A minibinder against a DUF5666 domain-containing protein from Haladaptatus

We begin with a helical minibinder of 84 residues, lying with its first two helices against the strands and loops of a DUF5666 domain-containing protein from Haladaptatus. Every structure here is a computed model, and every outcome is inferred from such models, with nothing measured.

The target sequence: MTLVQTLGDVELGERIRMTVDGDSTIEGEATPVDYDPEERLRVEIDGEEDSRVRRDVRADRKNGDWTTPKVRRYTPNQGDWAVRGVVTDVRIEER

The starting binder: SESPEEKGARDLFRIVQAAVEIGPEAVRKNLLKYMPAKIIEKYGDEVVEEMDLSEEGKKKYAELLKEVGKEKREREERERGRRR

The two are predicted to dock like this:
């Protein structure tokens, strides 16, 4: 399955684990509120110590092709989402 | 450890926070999909008040969550009737 297909199958509260830039790992509970198979995918991932800091993974479909999913981070002081790396692997964690 | 009700309130907050960036239809769709009516009804006003929204936006979304809570309650009653 592609990265987008795996991320698109995530349900609320499932815990996911991702490898970023081939070497670092992030994990957390997912909030998958924005998936349109023809247009875009965005899944928020918890796990930040500061509850005001948000993290998501985003991909867009352009000219029939998906962009590589990227991890983004939002800080309230900057008021914007910043790309933090490229997702290279994703799995939904089992119990 | 987190009680089921505390988890519900946290999930409501996360859904609304993420979906308000898209718009009211995304909020409606995701709340109907994921949230029990009881949680929407009990915590909706509190969750909306905590959003990074104008006072006008907060009023709009508080009203929306009341509508969605009622709609979800009605769906839950239909589902309960079907299982009989």
């Amino acid at each position: 399955m592609t990265l987008v297909q795996t991320l698109g199958d995530v349900e609320l509260g499932e815990r996911i684990r991702m490898t970023v830039d081939g070497d670092s790992t992030i994990e957390g509970e997912a909030t998958p509120v924005d998936y349109d198979p023809e247009e875009r995918l965005r899944v928020e991932i918890d796990g930040e110590e500061d509850s005001r800091v948000r993290r998501d993974v985003r991909a867009d479909r352009k000219n029939g092709d998906w962009t590589t999913p990227k991890v983004r981070r939002y800080t309230p002081n900057q008021g914007d989402w910043a790309v933090r790396g490229v997702v290279t692997d994703v799995r939904i964690e089992e119990r | 450890s987190e009680s089921p009700e505390e988890k519900g309130a946290r999930d409501l907050f996360r859904i609304v926070q993420a979906a308000v960036e898209i718009g009211p239809e995304a909020v409606r769709k995701n709340l109907l999909k994921y949230m029990p009516a009881k949680i929407i009804e009990k915590y909706g006003d509190e969750v909306v008040e905590e959003m990074d929204l104008s006072e006008e936006g907060k009023k709009k979304y508080a009203e929306l969550l009341k509508e969605v809570g009622k709609e979800k309650r009605e769906r839950e009653e239909r589902e309960r009737g079907r299982r009989r």

Along the binder's first helix, Lys7, Asp11 and Arg14 face target Glu29, Ile15 and Ala18 occupy the middle, and Gln17, Glu21 and Ile22 lie toward target Arg54, Arg42 and Asp34. From the second helix, Asn30 and Tyr34 reach the target's loops. We mutate only the binder, comparing each variant with the incumbent, the best design so far.

Ile15Phe + Ala18Gly is predicted to be strongly deleterious. In the incumbent, Ile15 rests on target Leu12 and Val33, while Ala18 touches target Glu44 and hydrogen-bonds through its backbone to target Arg42. The variant has no reliable pose. Phenylalanine may be too bulky and glycine may loosen the helix, but we cannot separate the two.

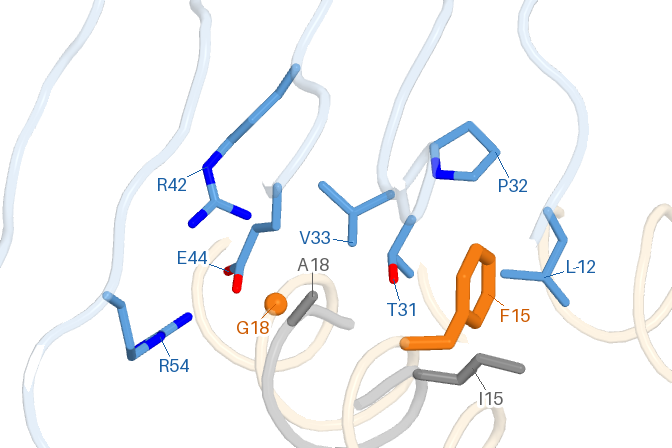
Ile15Phe and Ala18Gly near target Leu12, Val33, Arg42 and Glu44, with old side chains gray, new ones orange and target residues blue. Here and below, any dashes link polar atoms that lie close in one sampled model; the text goes by what most predictions agree on, which may be fewer bonds.

Tyr34His is predicted to destabilize the complex. The tyrosine lies against target Leu12 and hydrogen-bonds to target Glu11. Histidine keeps Leu12 and adds target Pro32, but loses that bond, probably for lack of reach. Binder Ile15 gains contact with target Thr31, while Ala18 loses its backbone bond.

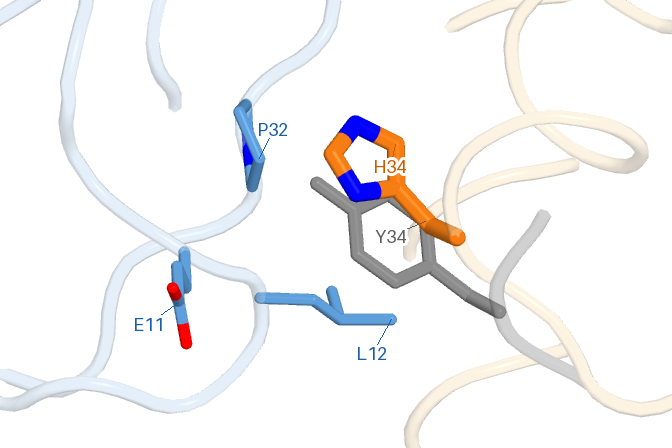
Tyr34His with target Glu11, Leu12 and Pro32.

With Arg14Gln + Ile22Leu, the predicted effect is severely damaging. Arg14 forms salt bridges with target Glu29 and Asp46, and Ile22 leans on target Asp34. No convincing pose remains. Losing a positive charge beside two carboxylates is a plausible cause, though leucine's different shape could contribute.

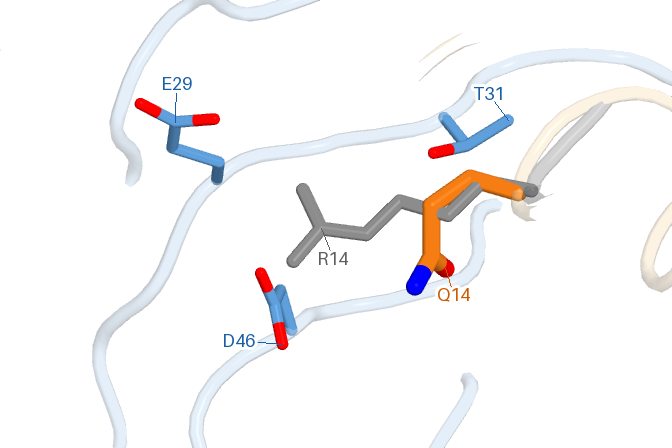
Arg14Gln with target Glu29, Thr31 and Asp46.

Tyr34Phe is predicted to be deleterious. The model cannot place this variant with confidence. Only the hydroxyl has gone, which suggests that its hydrogen bond to target Glu11 supplies something the ring alone cannot.

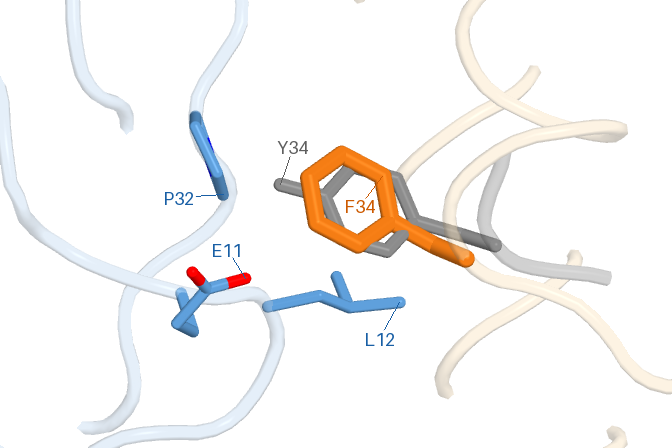
Tyr34Phe beside target Glu11, Leu12 and Pro32.

For Asn30Ala, the prediction is a less stable complex. Asparagine sits against target Val33 and hydrogen-bonds to its backbone, whereas alanine makes no lasting contact. The amide presumably helps anchor the second helix by satisfying an exposed backbone group.

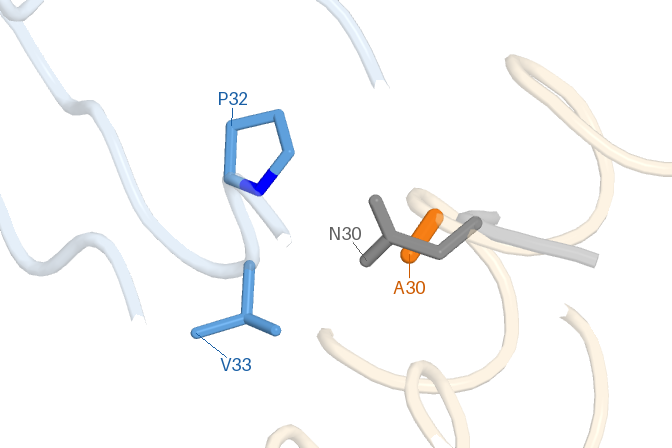
Asn30Ala beside target Pro32 and Val33.

Ile15Val + Ile22Val is predicted to be beneficial. Val15 still meets target Leu12 and Val33, and Val22 still meets target Asp34. Smaller branched side chains may let the helix settle more comfortably, but the unchanged partners do not explain the gain, and neither mutation can claim it alone. Both are carried forward in the new incumbent.

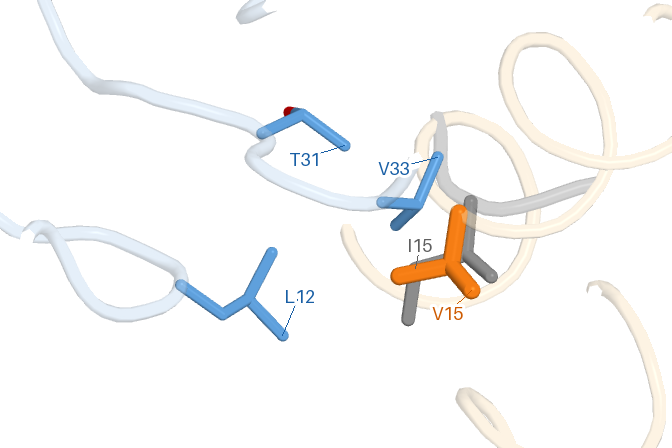
Ile15Val with target Leu12, Thr31 and Val33.

Arg10Leu is predicted to destabilize the complex greatly. In the new incumbent, Arg10 forms a salt bridge with target Glu29; leucine has no steady partner. Binder Lys7 picks up a bridge to Glu29, and Ala18 touches target Val33, apparently without compensating. This acidic patch seems to favor a positive charge at position 10.

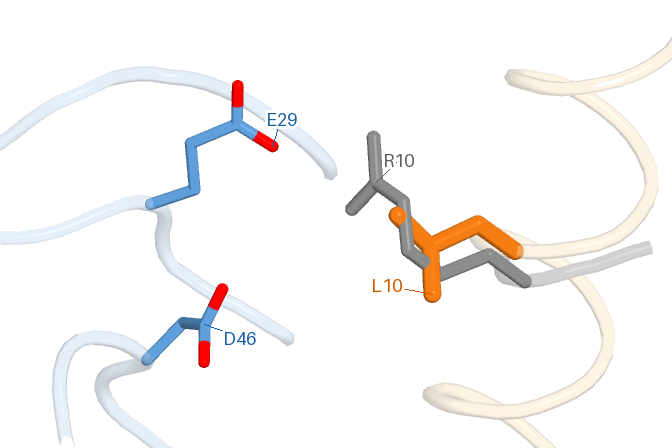
Arg10Leu with target Glu29 and Asp46.

Val16Ala + Lys60Glu is predicted to be highly damaging. Neither position holds a steady target contact before or after, and position 60 is on the fourth helix. Yet the pose shifts: binder Gln17 leaves target Arg54, Ala18 loses its bond to target Arg42, and Ala19 leaves target Val33. The effect looks indirect, perhaps through the binder's own packing or charge.

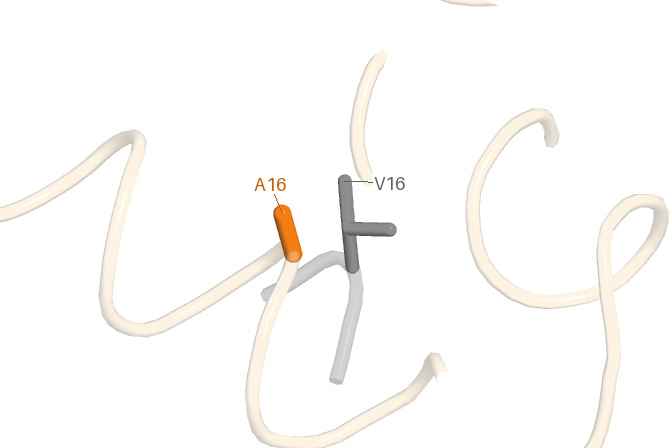
Val16Ala, with no target residue near enough to draw.

A strongly deleterious effect is predicted for Lys33Asn. The incumbent's Lys33, on the second helix, forms a salt bridge with target Glu11. With the shorter, neutral asparagine, the binder finds no dependable pose.

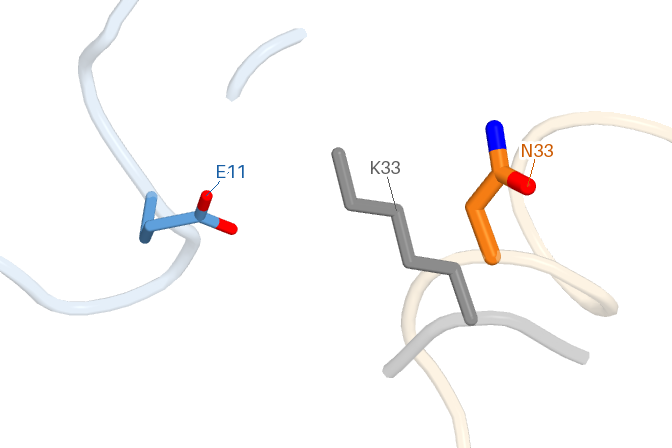
Lys33Asn with target Glu11.

Lys33Met is predicted to be very damaging. Methionine has roughly lysine's length but cannot pair with target Glu11, and the pose is again uncertain. Together, these two mutations suggest that the charge matters in this incumbent.

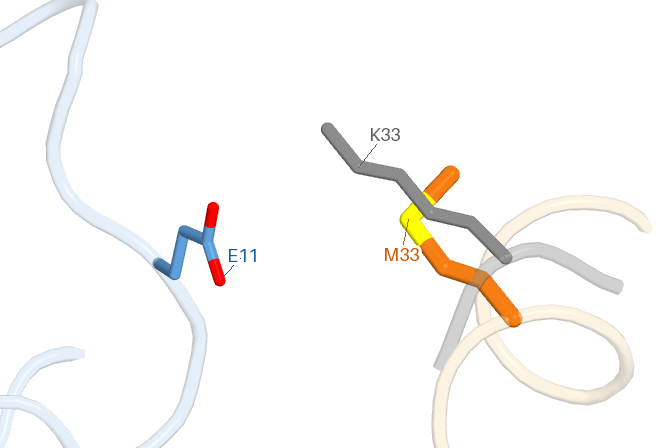
Lys33Met with target Glu11.

Tyr34Arg is predicted to destabilize the complex severely. Arginine could in principle pair with target Glu11, but no trustworthy pose emerges. Taking histidine and phenylalanine into account, we can infer that the site favors both a ring against target Leu12 and a hydroxyl that reaches Glu11.

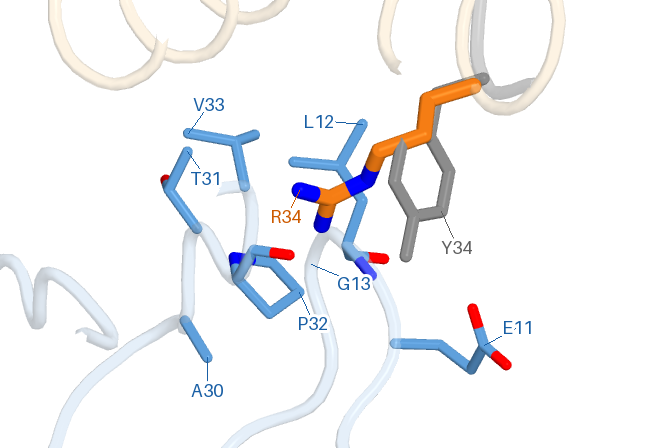
Tyr34Arg, laid onto the earlier design's pose, near target Glu11, Leu12 and Pro32.

Arg14Lys + Met35Gln comes with a prediction of heavy damage. Arg14 bridges target Glu29 and Asp46, while Met35, in a loop, only grazes target Leu12. The variant cannot be placed reliably even though the charge is kept. Arginine's broad, branched tip may matter, or the methionine may support the binder's fold.

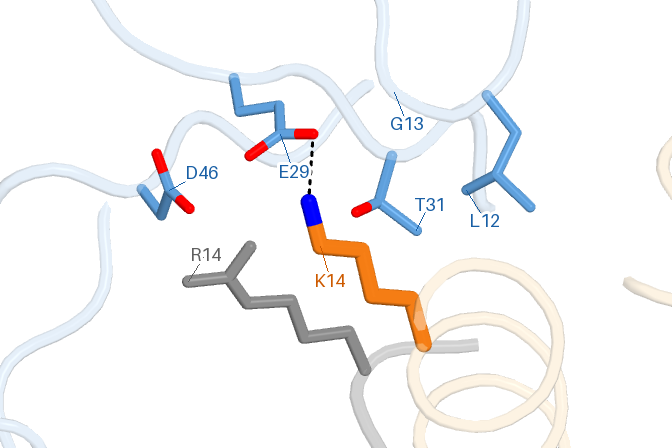
Arg14Lys near target Glu29, Thr31 and Asp46.

Gln17Asn is predicted to be deleterious. Glutamine lies against target Arg54, whereas asparagine, one methylene shorter, hardly reaches it. The amide is the same, so length is the likely difference.

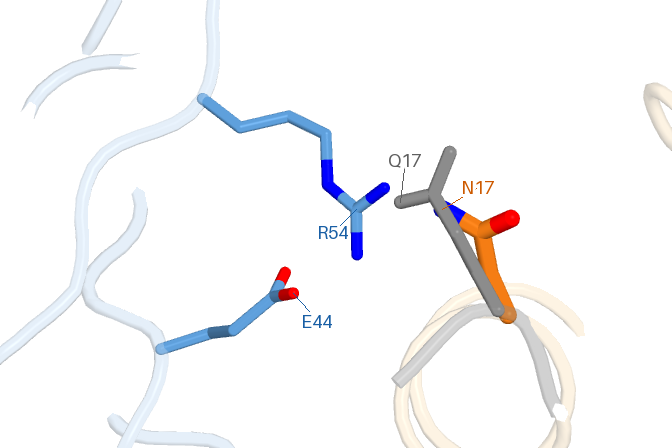
Gln17Asn with target Glu44 and Arg54.

Asp11Arg is predicted to stabilize the complex. The aspartate sits close to target Glu29, negative against negative. Arginine replaces that repulsion with a salt bridge and also rests on target Leu12, which probably accounts for the gain. Its neighbors rearrange: Arg10 adds a bridge to target Asp46, while Arg14 gives up its Glu29 bridge and its packing on Asp46 and lies against target Thr31. This variant becomes the incumbent.

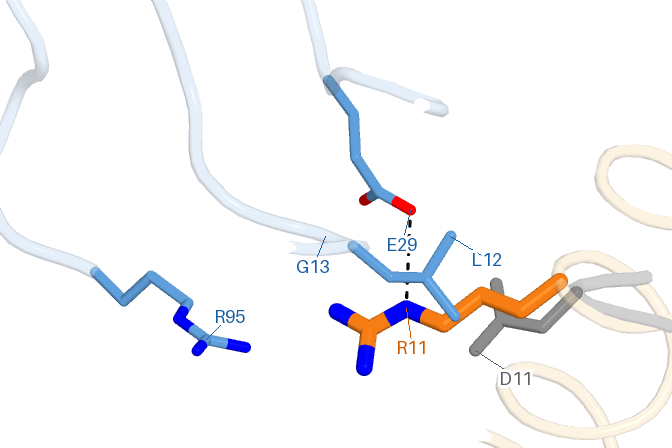
Asp11Arg with target Leu12, Gly13 and Glu29.

Arg11Ser + Glu21Lys is predicted to be sharply destabilizing. Serine is too short and lacks the charge to replace Arg11 at target Leu12 and Glu29. Glu21, although near target Glu44, forms salt bridges with target Arg42 and Arg54, so lysine would face two positive charges. No credible pose results, and either mutation could be responsible.

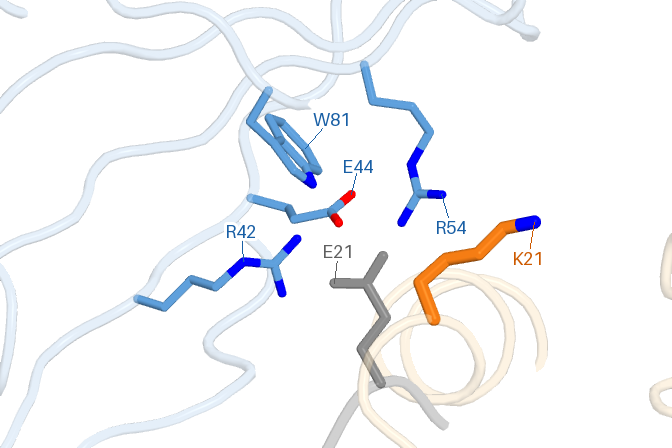
Glu21Lys with target Arg42, Glu44, Arg54 and Trp81.

Gln17Arg + Lys33Glu is predicted to be damaging. Arg17 stays against target Arg54 and gains a hydrogen bond to the backbone of target Ser51, but brings like charges together. Lys33 only brushes target Glu11 in this incumbent, and Glu33 has no steady contact. Binder Tyr34 loses its bond to Glu11, and Arg14 shifts its packing from target Thr31 to Asp46. Repulsion at either mutated site could explain the result.

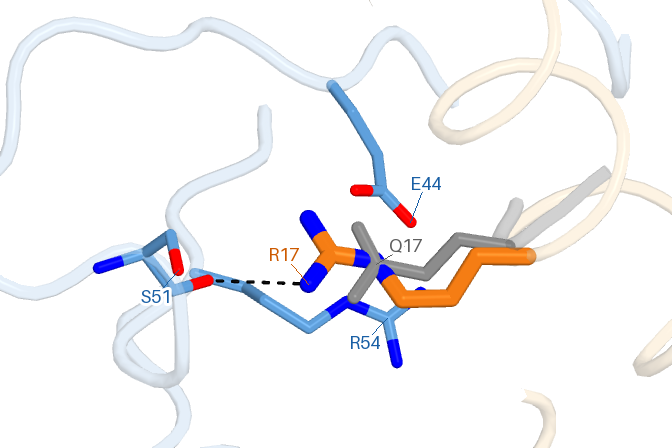
Gln17Arg with target Glu44, Ser51 and Arg54.

The best design overall carries Asp11Arg + Ile15Val + Ile22Val. It is predicted to be far better than the start, with a confidently modelled interface.

Its sequence: SESPEEKGARRLFRVVQAAVEVGPEAVRKNLLKYMPAKIIEKYGDEVVEEMDLSEEGKKKYAELLKEVGKEKREREERERGRRR

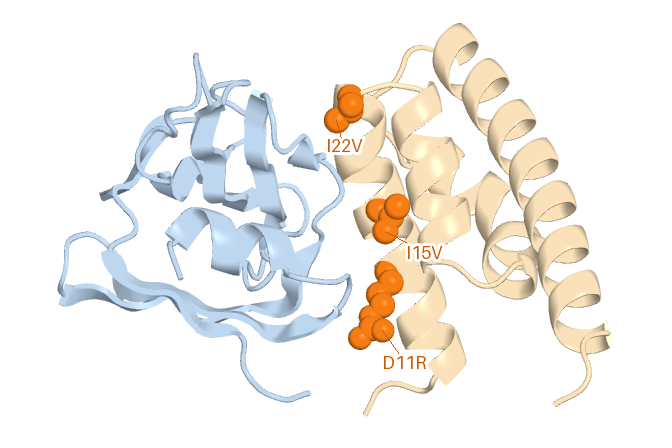
The whole final complex, with the target pale blue, the binder pale orange and side chains that differ from the start as orange spheres.

So what does this target want? The predictions favor arginines at binder positions 10 and 11, facing the acidic patch of target Glu29 and Asp46, with Arg14 kept beside them on target Thr31. They favor compact side chains along the rest of the contact face: Val15, Ala18, Ala19 and Val22, against target Leu12, Val33, Glu44 and Asp34, though the valines were tested only together. At target Arg42 and Arg54, they favor keeping the acidic Glu21 and the long, neutral Gln17. On the second helix, they favor Asn30 for the target's backbone at Val33, and Lys33 and Tyr34 toward target Glu11.

The predictions argue against an acid at binder position 11, removing the charge at 10 or 33, shortening 17 or 30, and replacing Tyr34. More tentatively, since the evidence comes from paired mutations, they disfavor bulk at 15, glycine at 18, positive charge at 17 or 21, and disturbing Val16 or Lys60, even though neither has a steady contact with the target.